Minibinder designs against a carrier domain-containing protein from Clostridium scindens

Target: MQYTKKEIISIIQNTVREVTKVNVDSDNVNLLNLQLDIHPADFLYIFDELERRLEIPVTEVLKGYDYSIFRVDKLSDAFMEMLECKK

Starting binder: MSEEEEKFVERVSEYFLGSEEMKEKFKEKLKRRGVIVSDDLVEFLLSNLKFYIINRYIGEEEEEVENEKDLEKILDAYAEEVAKVMKKYAERKQ

Here is the predicted structure of the unmutated complex.
């Protein structure tokens, strides 16, 4: 049940693609970038699916003040931290 | 981050999440569009919109959301989009 950072990044990218059909092949892109055409309402379903796949309360990343949290690499770090606390 | 960016972040955060009145206002906007959501979902949806607006202001387009009148228009459009997305998701589960 342990994930590497690369695996978490892949899970994020696959989930985004499966929910929105937007391809995110970089780990340093912000998912809210206007050119990605991912609307903020889509994240309801993206985060719902991430929560099912990772079994952590993924929406808690939104309680902070870090507006760069939607960068794939930073989001993966936050999920890694939550997974370690769940142990 | 500059002092101007910090003040913008505080203003947007206070507008969407600083009062129960705004949460109830958003729930009413969704209810008018046929969708009833829990308080937890309201907080999630408004936090998502907050980060979207902040990211646009800091990252790319500083002038698009400068005042509260613009924020209200964005909130209305967001409620419409949320209702559409939630109805589509409910249909896919059926």
């Amino acid at each position: 049940m342990q994930y590497t950072k690369k695996e978490i990044i892949s899970i994020i990218q696959n989930t985004v693609r499966e929910v929105t059909k937007v391809n995110v092949d970089s780990d340093n892109v912000n998912l809210l970038n206007l050119q990605l055409d991912i609307h903020p309402a889509d994240f309801l379903y993206i985060f719902d699916e991430l929560e099912r796949r990772l079994e952590i309360p993924v929406t808690e990343v939104l309680k902070g003040y870090d507006y760069s949290i939607f960068r794939v690499d930073k989001l993966s770090d936050a999920f890694m931290e939550m997974l370690e606390c769940k142990k | 981050m500059s002092e101007e960016e910090e003040k913008f972040v505080e203003r947007v955060s206070e507008y969407f999440l600083g009062s129960e009145e705004m949460k109830e206002k958003f729930k009413e906007k969704l209810k008018r569009r046929g969708v009833i959501v829990s308080d937890d979902l309201v907080e999630f949806l408004l936090s998502n919109l907050k980060f979207y607006i902040i990211n646009r202001y800091i990252g790319e387009e500083e002038e698009e959301v400068e005042n509260e009148k613009d924020l209200e228009k964005i909130l209305d459009a967001y409620a419409e989009e949320v209702a559409k997305v939630m109805k589509k998701y409910a249909e896919r589960k059926q």

The site is a largely hydrophobic, mostly helical surface that includes target P40, F43, L44, F47, L62, Y67 and F70. The binder's third helix lies across it and extends to target N30, L32 and L34, while its fourth helix rests against target P40, A41, L44 and Y45. All structures and outcomes here are computational predictions, not measurements. Each design makes one swap in the parent, meaning the best binder so far.

Design 1. Y89H changes a tyrosine in the binder's fourth helix that packs on target Y45 and hydrogen bonds to target D48. As for binding, the prediction is that it is essentially unaffected. Histidine gives up the Y45 packing but keeps the bond to D48, which may be enough in this pose. The starting binder remains the parent.

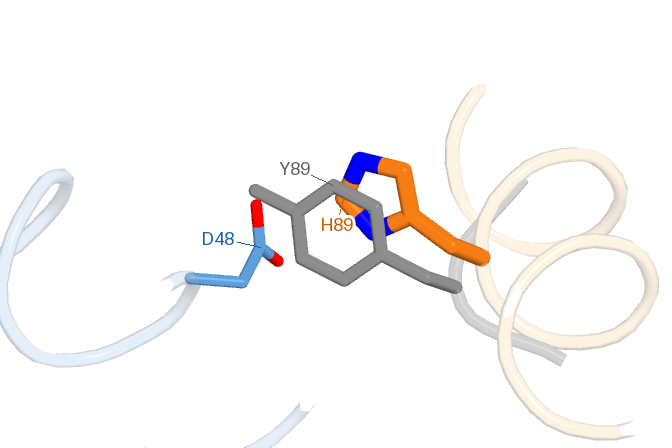
Y89H beside target D48, with the old binder laid onto the new pose, the old side chain gray, the new one orange and target residues blue. Only one of the repeated predictions is pictured each time, with dashes for its possible hydrogen bonds; the description keeps to bonds found in a majority of the models.

Design 2. F44L shrinks a third-helix side chain that sits among target F43, L44, F47, T59 and L62. The short version: likely no change in predicted binding. The leucine reaches only target L44 and T59, so this parent appears to tolerate a less completely filled patch. The swap is not kept.

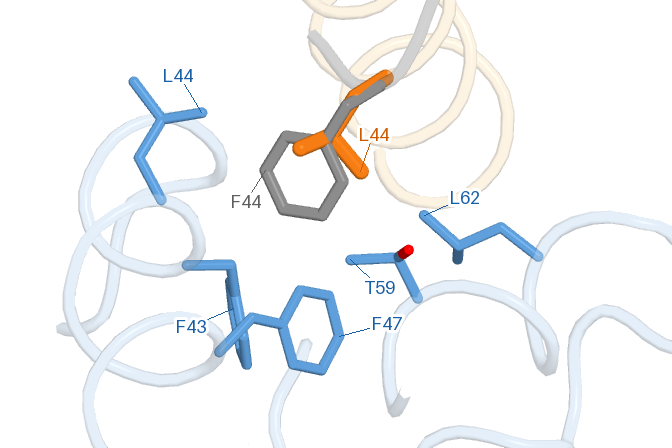
F44L with target F43, L44, F47, T59 and L62.

Design 3. V82D puts an acid in the fourth helix, where valine only grazes target A41. The variant's predicted affinity comes out about even with the parent's. Aspartate packs on A41 while binder Y78 loses its contact there, possibly an even trade. V82 stays.

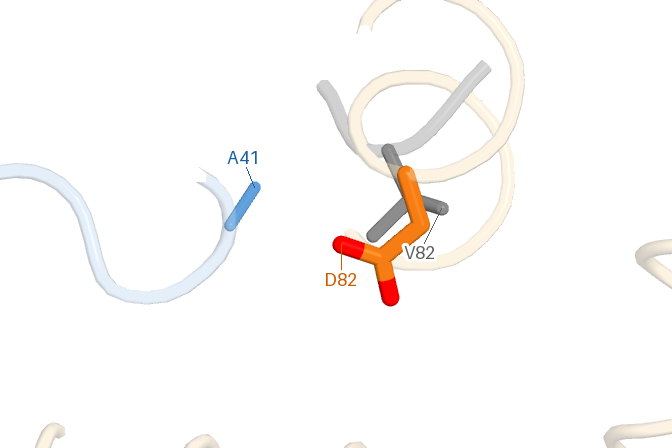
V82D next to target A41.

Design 4. D40E lengthens a third-helix acid that has no lasting contact with the target. Judged against the parent, it confers improved predicted binding. Glutamate makes no steady contact either. Elsewhere, binder I58 leaves target Y67 and binder R92 comes near the like-charged target K21, neither of which explains the gain. Glutamate generally suits helices better than aspartate, so the benefit may be indirect. The D40E binder becomes the parent.

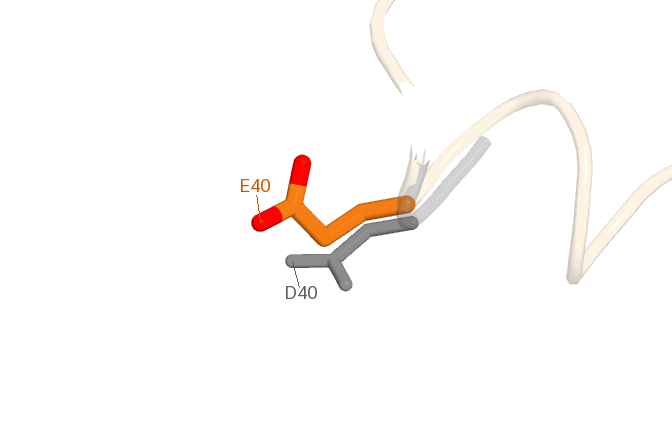
D40E, with no target residue close enough to be drawn.

Design 5. Y89H is tried on the new parent, where the tyrosine packs on target V19 and Y45 and hydrogen bonds to the V19 backbone. The effect on modelled binding is detrimental. Histidine retains only Y45, and the salt bridge from binder K88 to target D42 is among the other losses. The shorter ring probably cannot span the distance to V19, a contact the parent of design 1 did not have. Y89 stays.

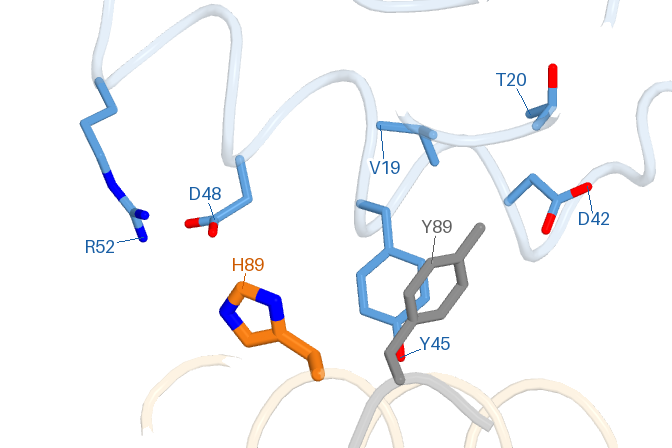
Y89H among target V19, T20, D42, Y45, D48 and R52.

Design 6. Y89L replaces the same tyrosine, with its hold on target V19 and Y45, by an aliphatic side chain. Here predicted binding suffers. Leucine packs on target L44, Y45 and D48, and the pose shifts, with contacts gained and lost elsewhere. Like histidine it misses V19, suggesting that this parent benefits from tyrosine's length and hydroxyl. The swap is dropped.

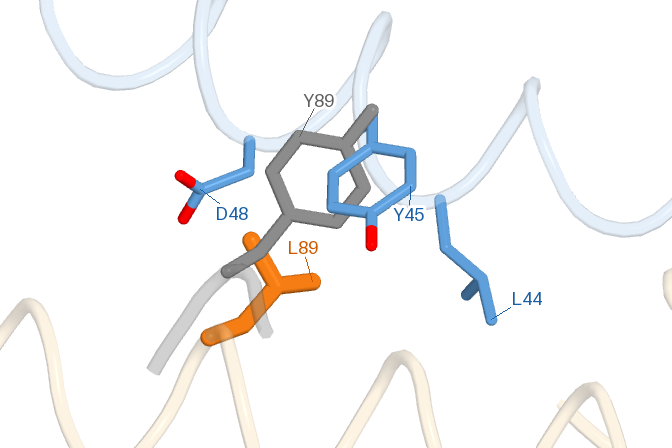
Y89L with target L44, Y45 and D48, the old binder laid onto the new pose.

Design 7. E81F puts an aromatic ring in place of a fourth-helix glutamate that lightly brushes target H39 and A41. In short, predicted binding is much worse. The binder cannot be placed with confidence, so there are no new contacts to read. A rigid hydrophobic ring may fit this edge less well than a flexible acid that can face water or the histidine. E81 stays.

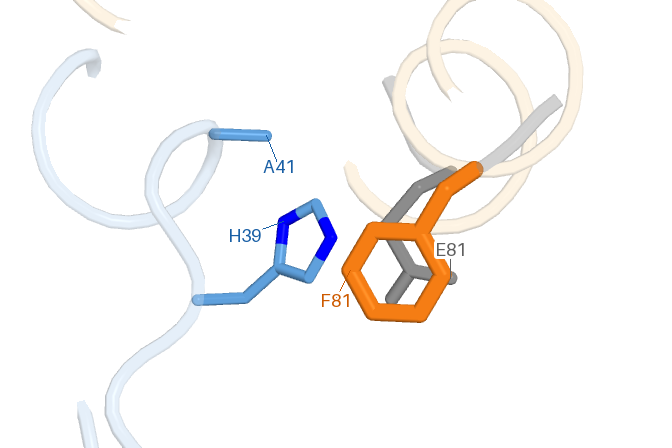
E81F near target H39 and A41.

Design 8. F51E introduces a charge in the third helix, where phenylalanine packs against target L62, Y67, I69 and F70. Set against the parent, its predicted affinity comes out far behind. No reliable pose emerges. The likely cost is twofold: the ring's packing is gone, and a carboxylate would have to shed water to enter a hydrophobic pocket. The parent is unchanged.

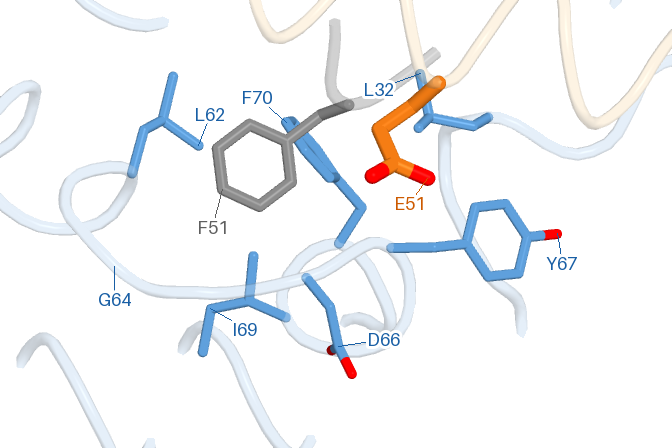
F51E with surrounding target residues, including L62, Y67, I69 and F70.

Design 9. F51V puts a small hydrophobic residue in place of the same ring among target L62, Y67, I69 and F70. Compared with the parent, it confers diminished predicted binding. The drop is smaller than with glutamate, but the pose is again uncertain. Hydrophobicity alone seems insufficient, and the pocket probably needs the size of the ring as well. F51 stays.

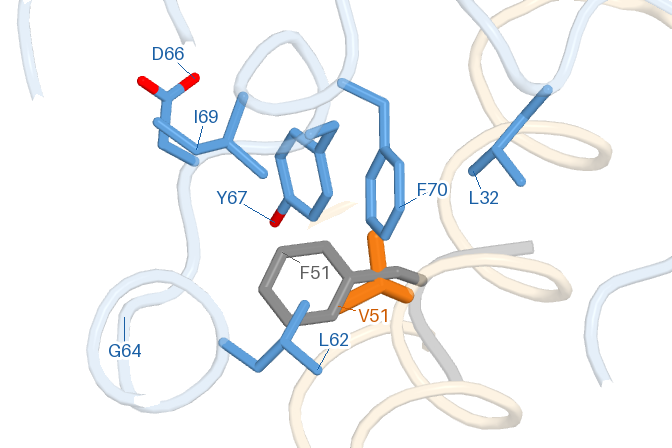
F51V amid target L62, Y67, I69, F70 and their neighbors.

Design 10. V82H enlarges the binder valine that just reaches target A41. The effect on predicted binding is strongly detrimental. With no trustworthy pose, the cause can only be inferred. Aspartate, which is close to valine in size, was tolerated on the earlier parent, so the trouble may be bulk rather than polarity. The swap is discarded.

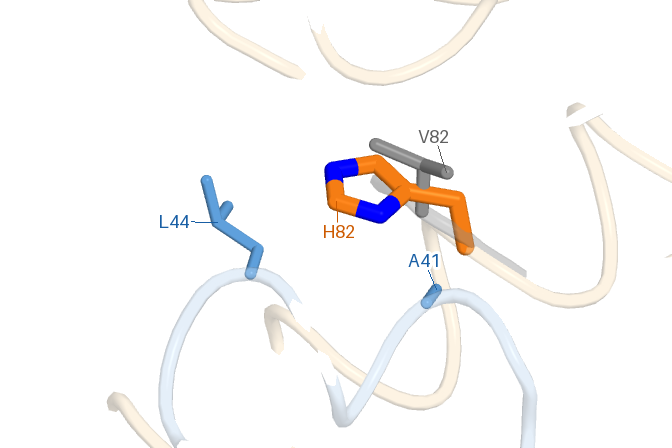
V82H beside target A41 and L44.

Design 11. F44M offers a flexible chain in place of the ring that contacts target F43, L44, F47, T59 and L62. Modelled binding is more or less unaffected. Methionine touches only target L44 and T59, as leucine did, and binder N48 loses its hydrogen bond to the target P40 backbone. A smaller hydrophobic residue again seems adequate at this stage, but F44 stays.

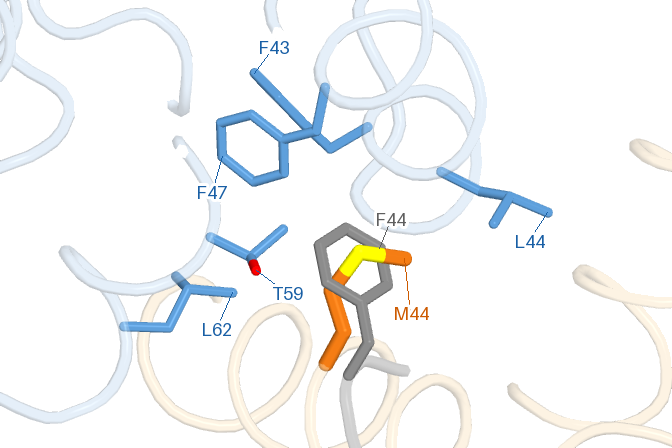
F44M against target F43, L44, F47, T59 and L62.

Design 12. N48V removes a third-helix amide that hydrogen bonds to the backbone of target P40. The short version: binding is predicted to be better. Valine packs on target P40, F43 and L62, and binder I58 returns to target Y67. The surroundings are mostly nonpolar, so hydrophobic packing is probably worth more here than the hydrogen bond. N48V joins D40E in the parent.

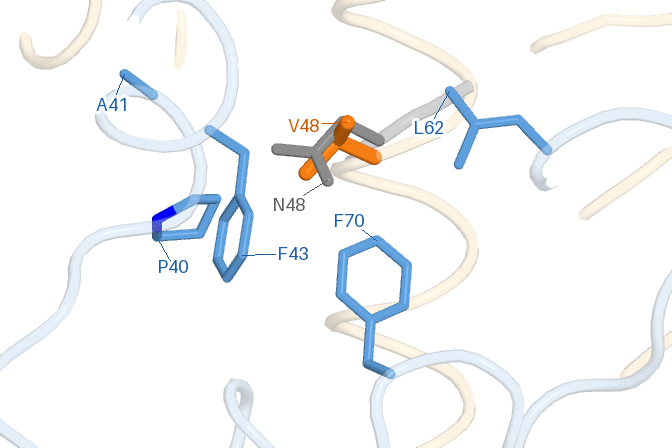
N48V with target P40, A41, F43, L62 and F70.

Design 13. S47I changes the neighboring binder serine, which lies against target L62. Its predicted affinity comes out ahead of the parent's. Isoleucine has the same partner but presumably covers it better than a small polar residue can. Farther along, binder N55 trades its hydrogen bonds to target N30 and the Y67 backbone for one to N33, and binder E60 now packs on target N33 and bonds to the L34 backbone. These changes may contribute too. S47I is carried forward.

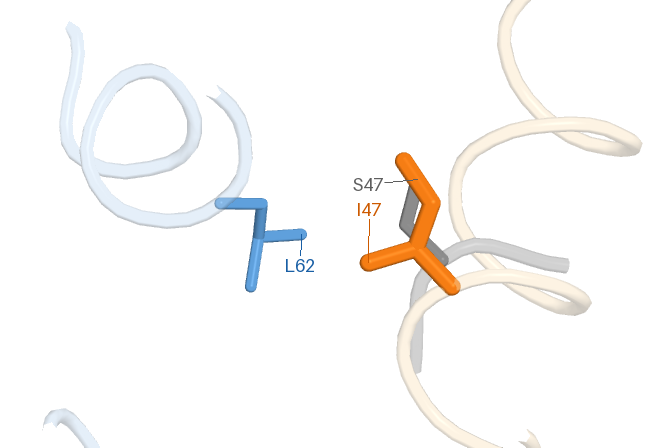
S47I next to target L62.

Design 14. I58L moves the branch point of a third-helix side chain that packs on target Y67. Relative to the parent, it gives weaker predicted binding. Leucine still touches Y67, but binder E60 no longer packs on target N33 or L34. Isoleucine's shape may help seat this end of the helix. I58 stays.

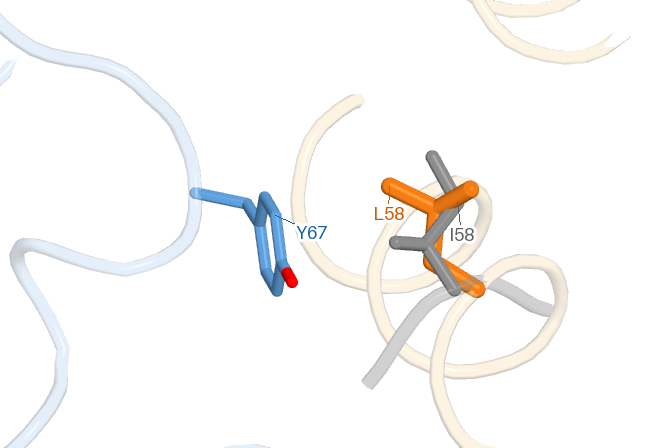
I58L beside target Y67.

Design 15. N55Y enlarges a third-helix asparagine that packs on target L32 and Y67 and hydrogen bonds to target N33. The effect on computed binding is unfavorable. Tyrosine packs on target N30, L32, N33 and Y67 but lacks the hydrogen bond. Binder E60 also loses its N33 packing and its bond to the L34 backbone. The ring may crowd a loop that a small amide fits well, and the swap is dropped.

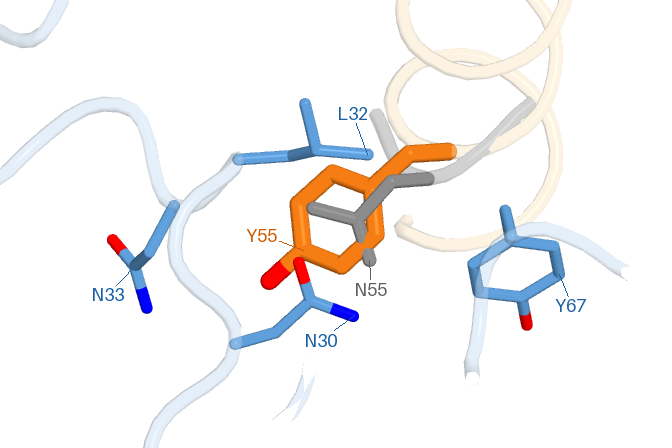
N55Y with target N30, L32, N33 and Y67.

Design 16. I58R puts a long, charged side chain where isoleucine rests on target Y67. Binding, as predicted, suffers. Arginine both packs on Y67 and hydrogen bonds to it, yet binder E60 loses its grip on target N33 and L34. As with leucine, keeping the local contact seems not to make up for disturbing the nearby ones. The parent stands.

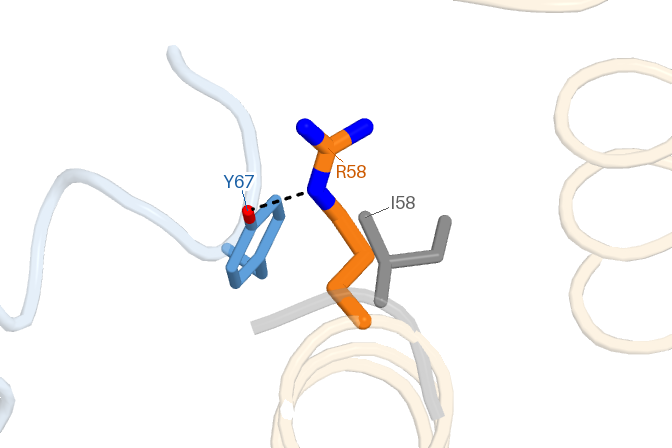
I58R beside target Y67.

Design 17. F44L is tried again, now with E40, I47 and V48 in the binder and the ring still among target F43, L44, F47, T59 and L62. In brief, predicted binding is far worse. Leucine now only skims target L44, T59 and L62, whereas in design 2 it packed on target L44 and T59. The intervening swaps may have settled the helix where a shorter side chain cannot reach the patch. F44 stays.

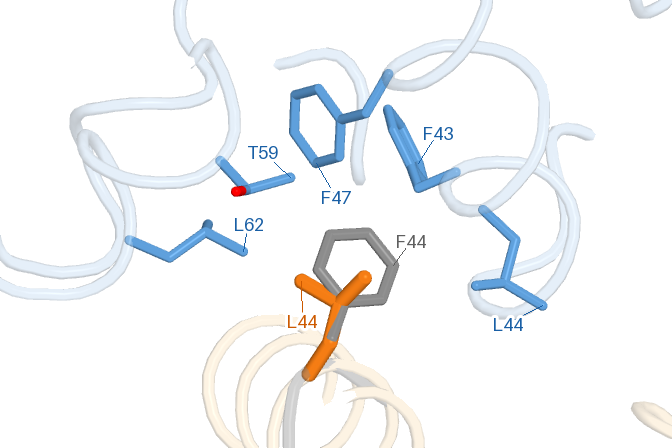
F44L in the later parent, with target F43, L44, F47, T59 and L62.

Design 18. Y52S removes a third-helix ring that packs on target L32, L34 and P40. Predicted affinity comes out roughly level with the parent's. Serine makes only glancing contact with L32 and P40, binder E60 stops packing on target L34, and binder Y78 leaves target A41. The contacts do not explain why this costs so little. The swap is not kept.

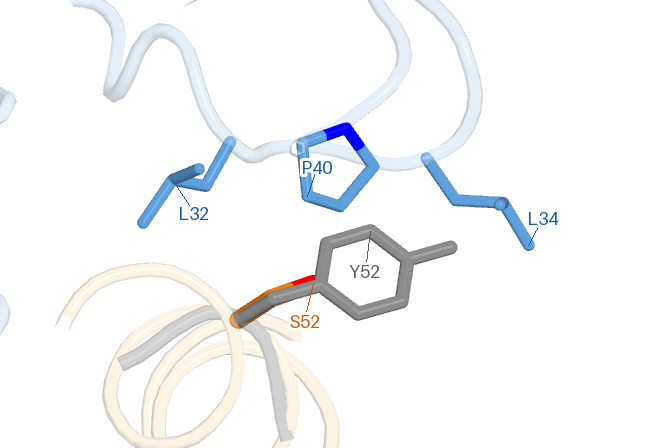
Y52S near target L32, L34 and P40.

The best binder is design 13, which carries D40E, S47I and N48V. Its predicted binding is far better than that of the starting binder, and its modelled interface is confident.

Final binder: MSEEEEKFVERVSEYFLGSEEMKEKFKEKLKRRGVIVSDELVEFLLIVLKFYIINRYIGEEEEEVENEKDLEKILDAYAEEVAKVMKKYAERKQ

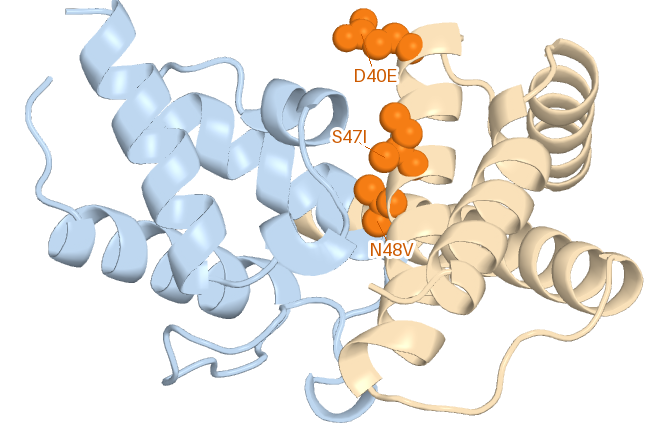
The whole final complex, with the target pale blue, the binder pale orange and the side chains that differ from the start shown as orange spheres.

For this target, the predictions favor a continuous hydrophobic face on the binder's third helix. F51 fills the pocket formed by target L62, Y67, I69 and F70, and F44 covers target F43, L44, F47, T59 and L62. Between these rings, branched hydrophobic residues do better than the original polar ones, with I47 on target L62 and V48 on target P40, F43 and F70.

Around that core, the predictions favor particular shapes. Binder N55 supplies a small amide for target N33, and I58 rests on target Y67, both accompanying binder E60's hold on target N33 and L34. On the fourth helix, E81 hydrogen bonds to target H39 in the final model, position 82 does best kept small, and tyrosine is preferred at 89, although it contacts only target Y45 in that model. Glutamate is favored at binder position 40 without touching the target, while the ring of binder Y52 appears dispensable.

The predictions argue against a charge or a small residue at binder position 51, the rings tried at 55, 81 and 82, and leucine or arginine at 58. They also warn against assuming that a tolerated swap stays tolerated: F44L and Y89H both look neutral on the starting binder and cost predicted binding on later parents.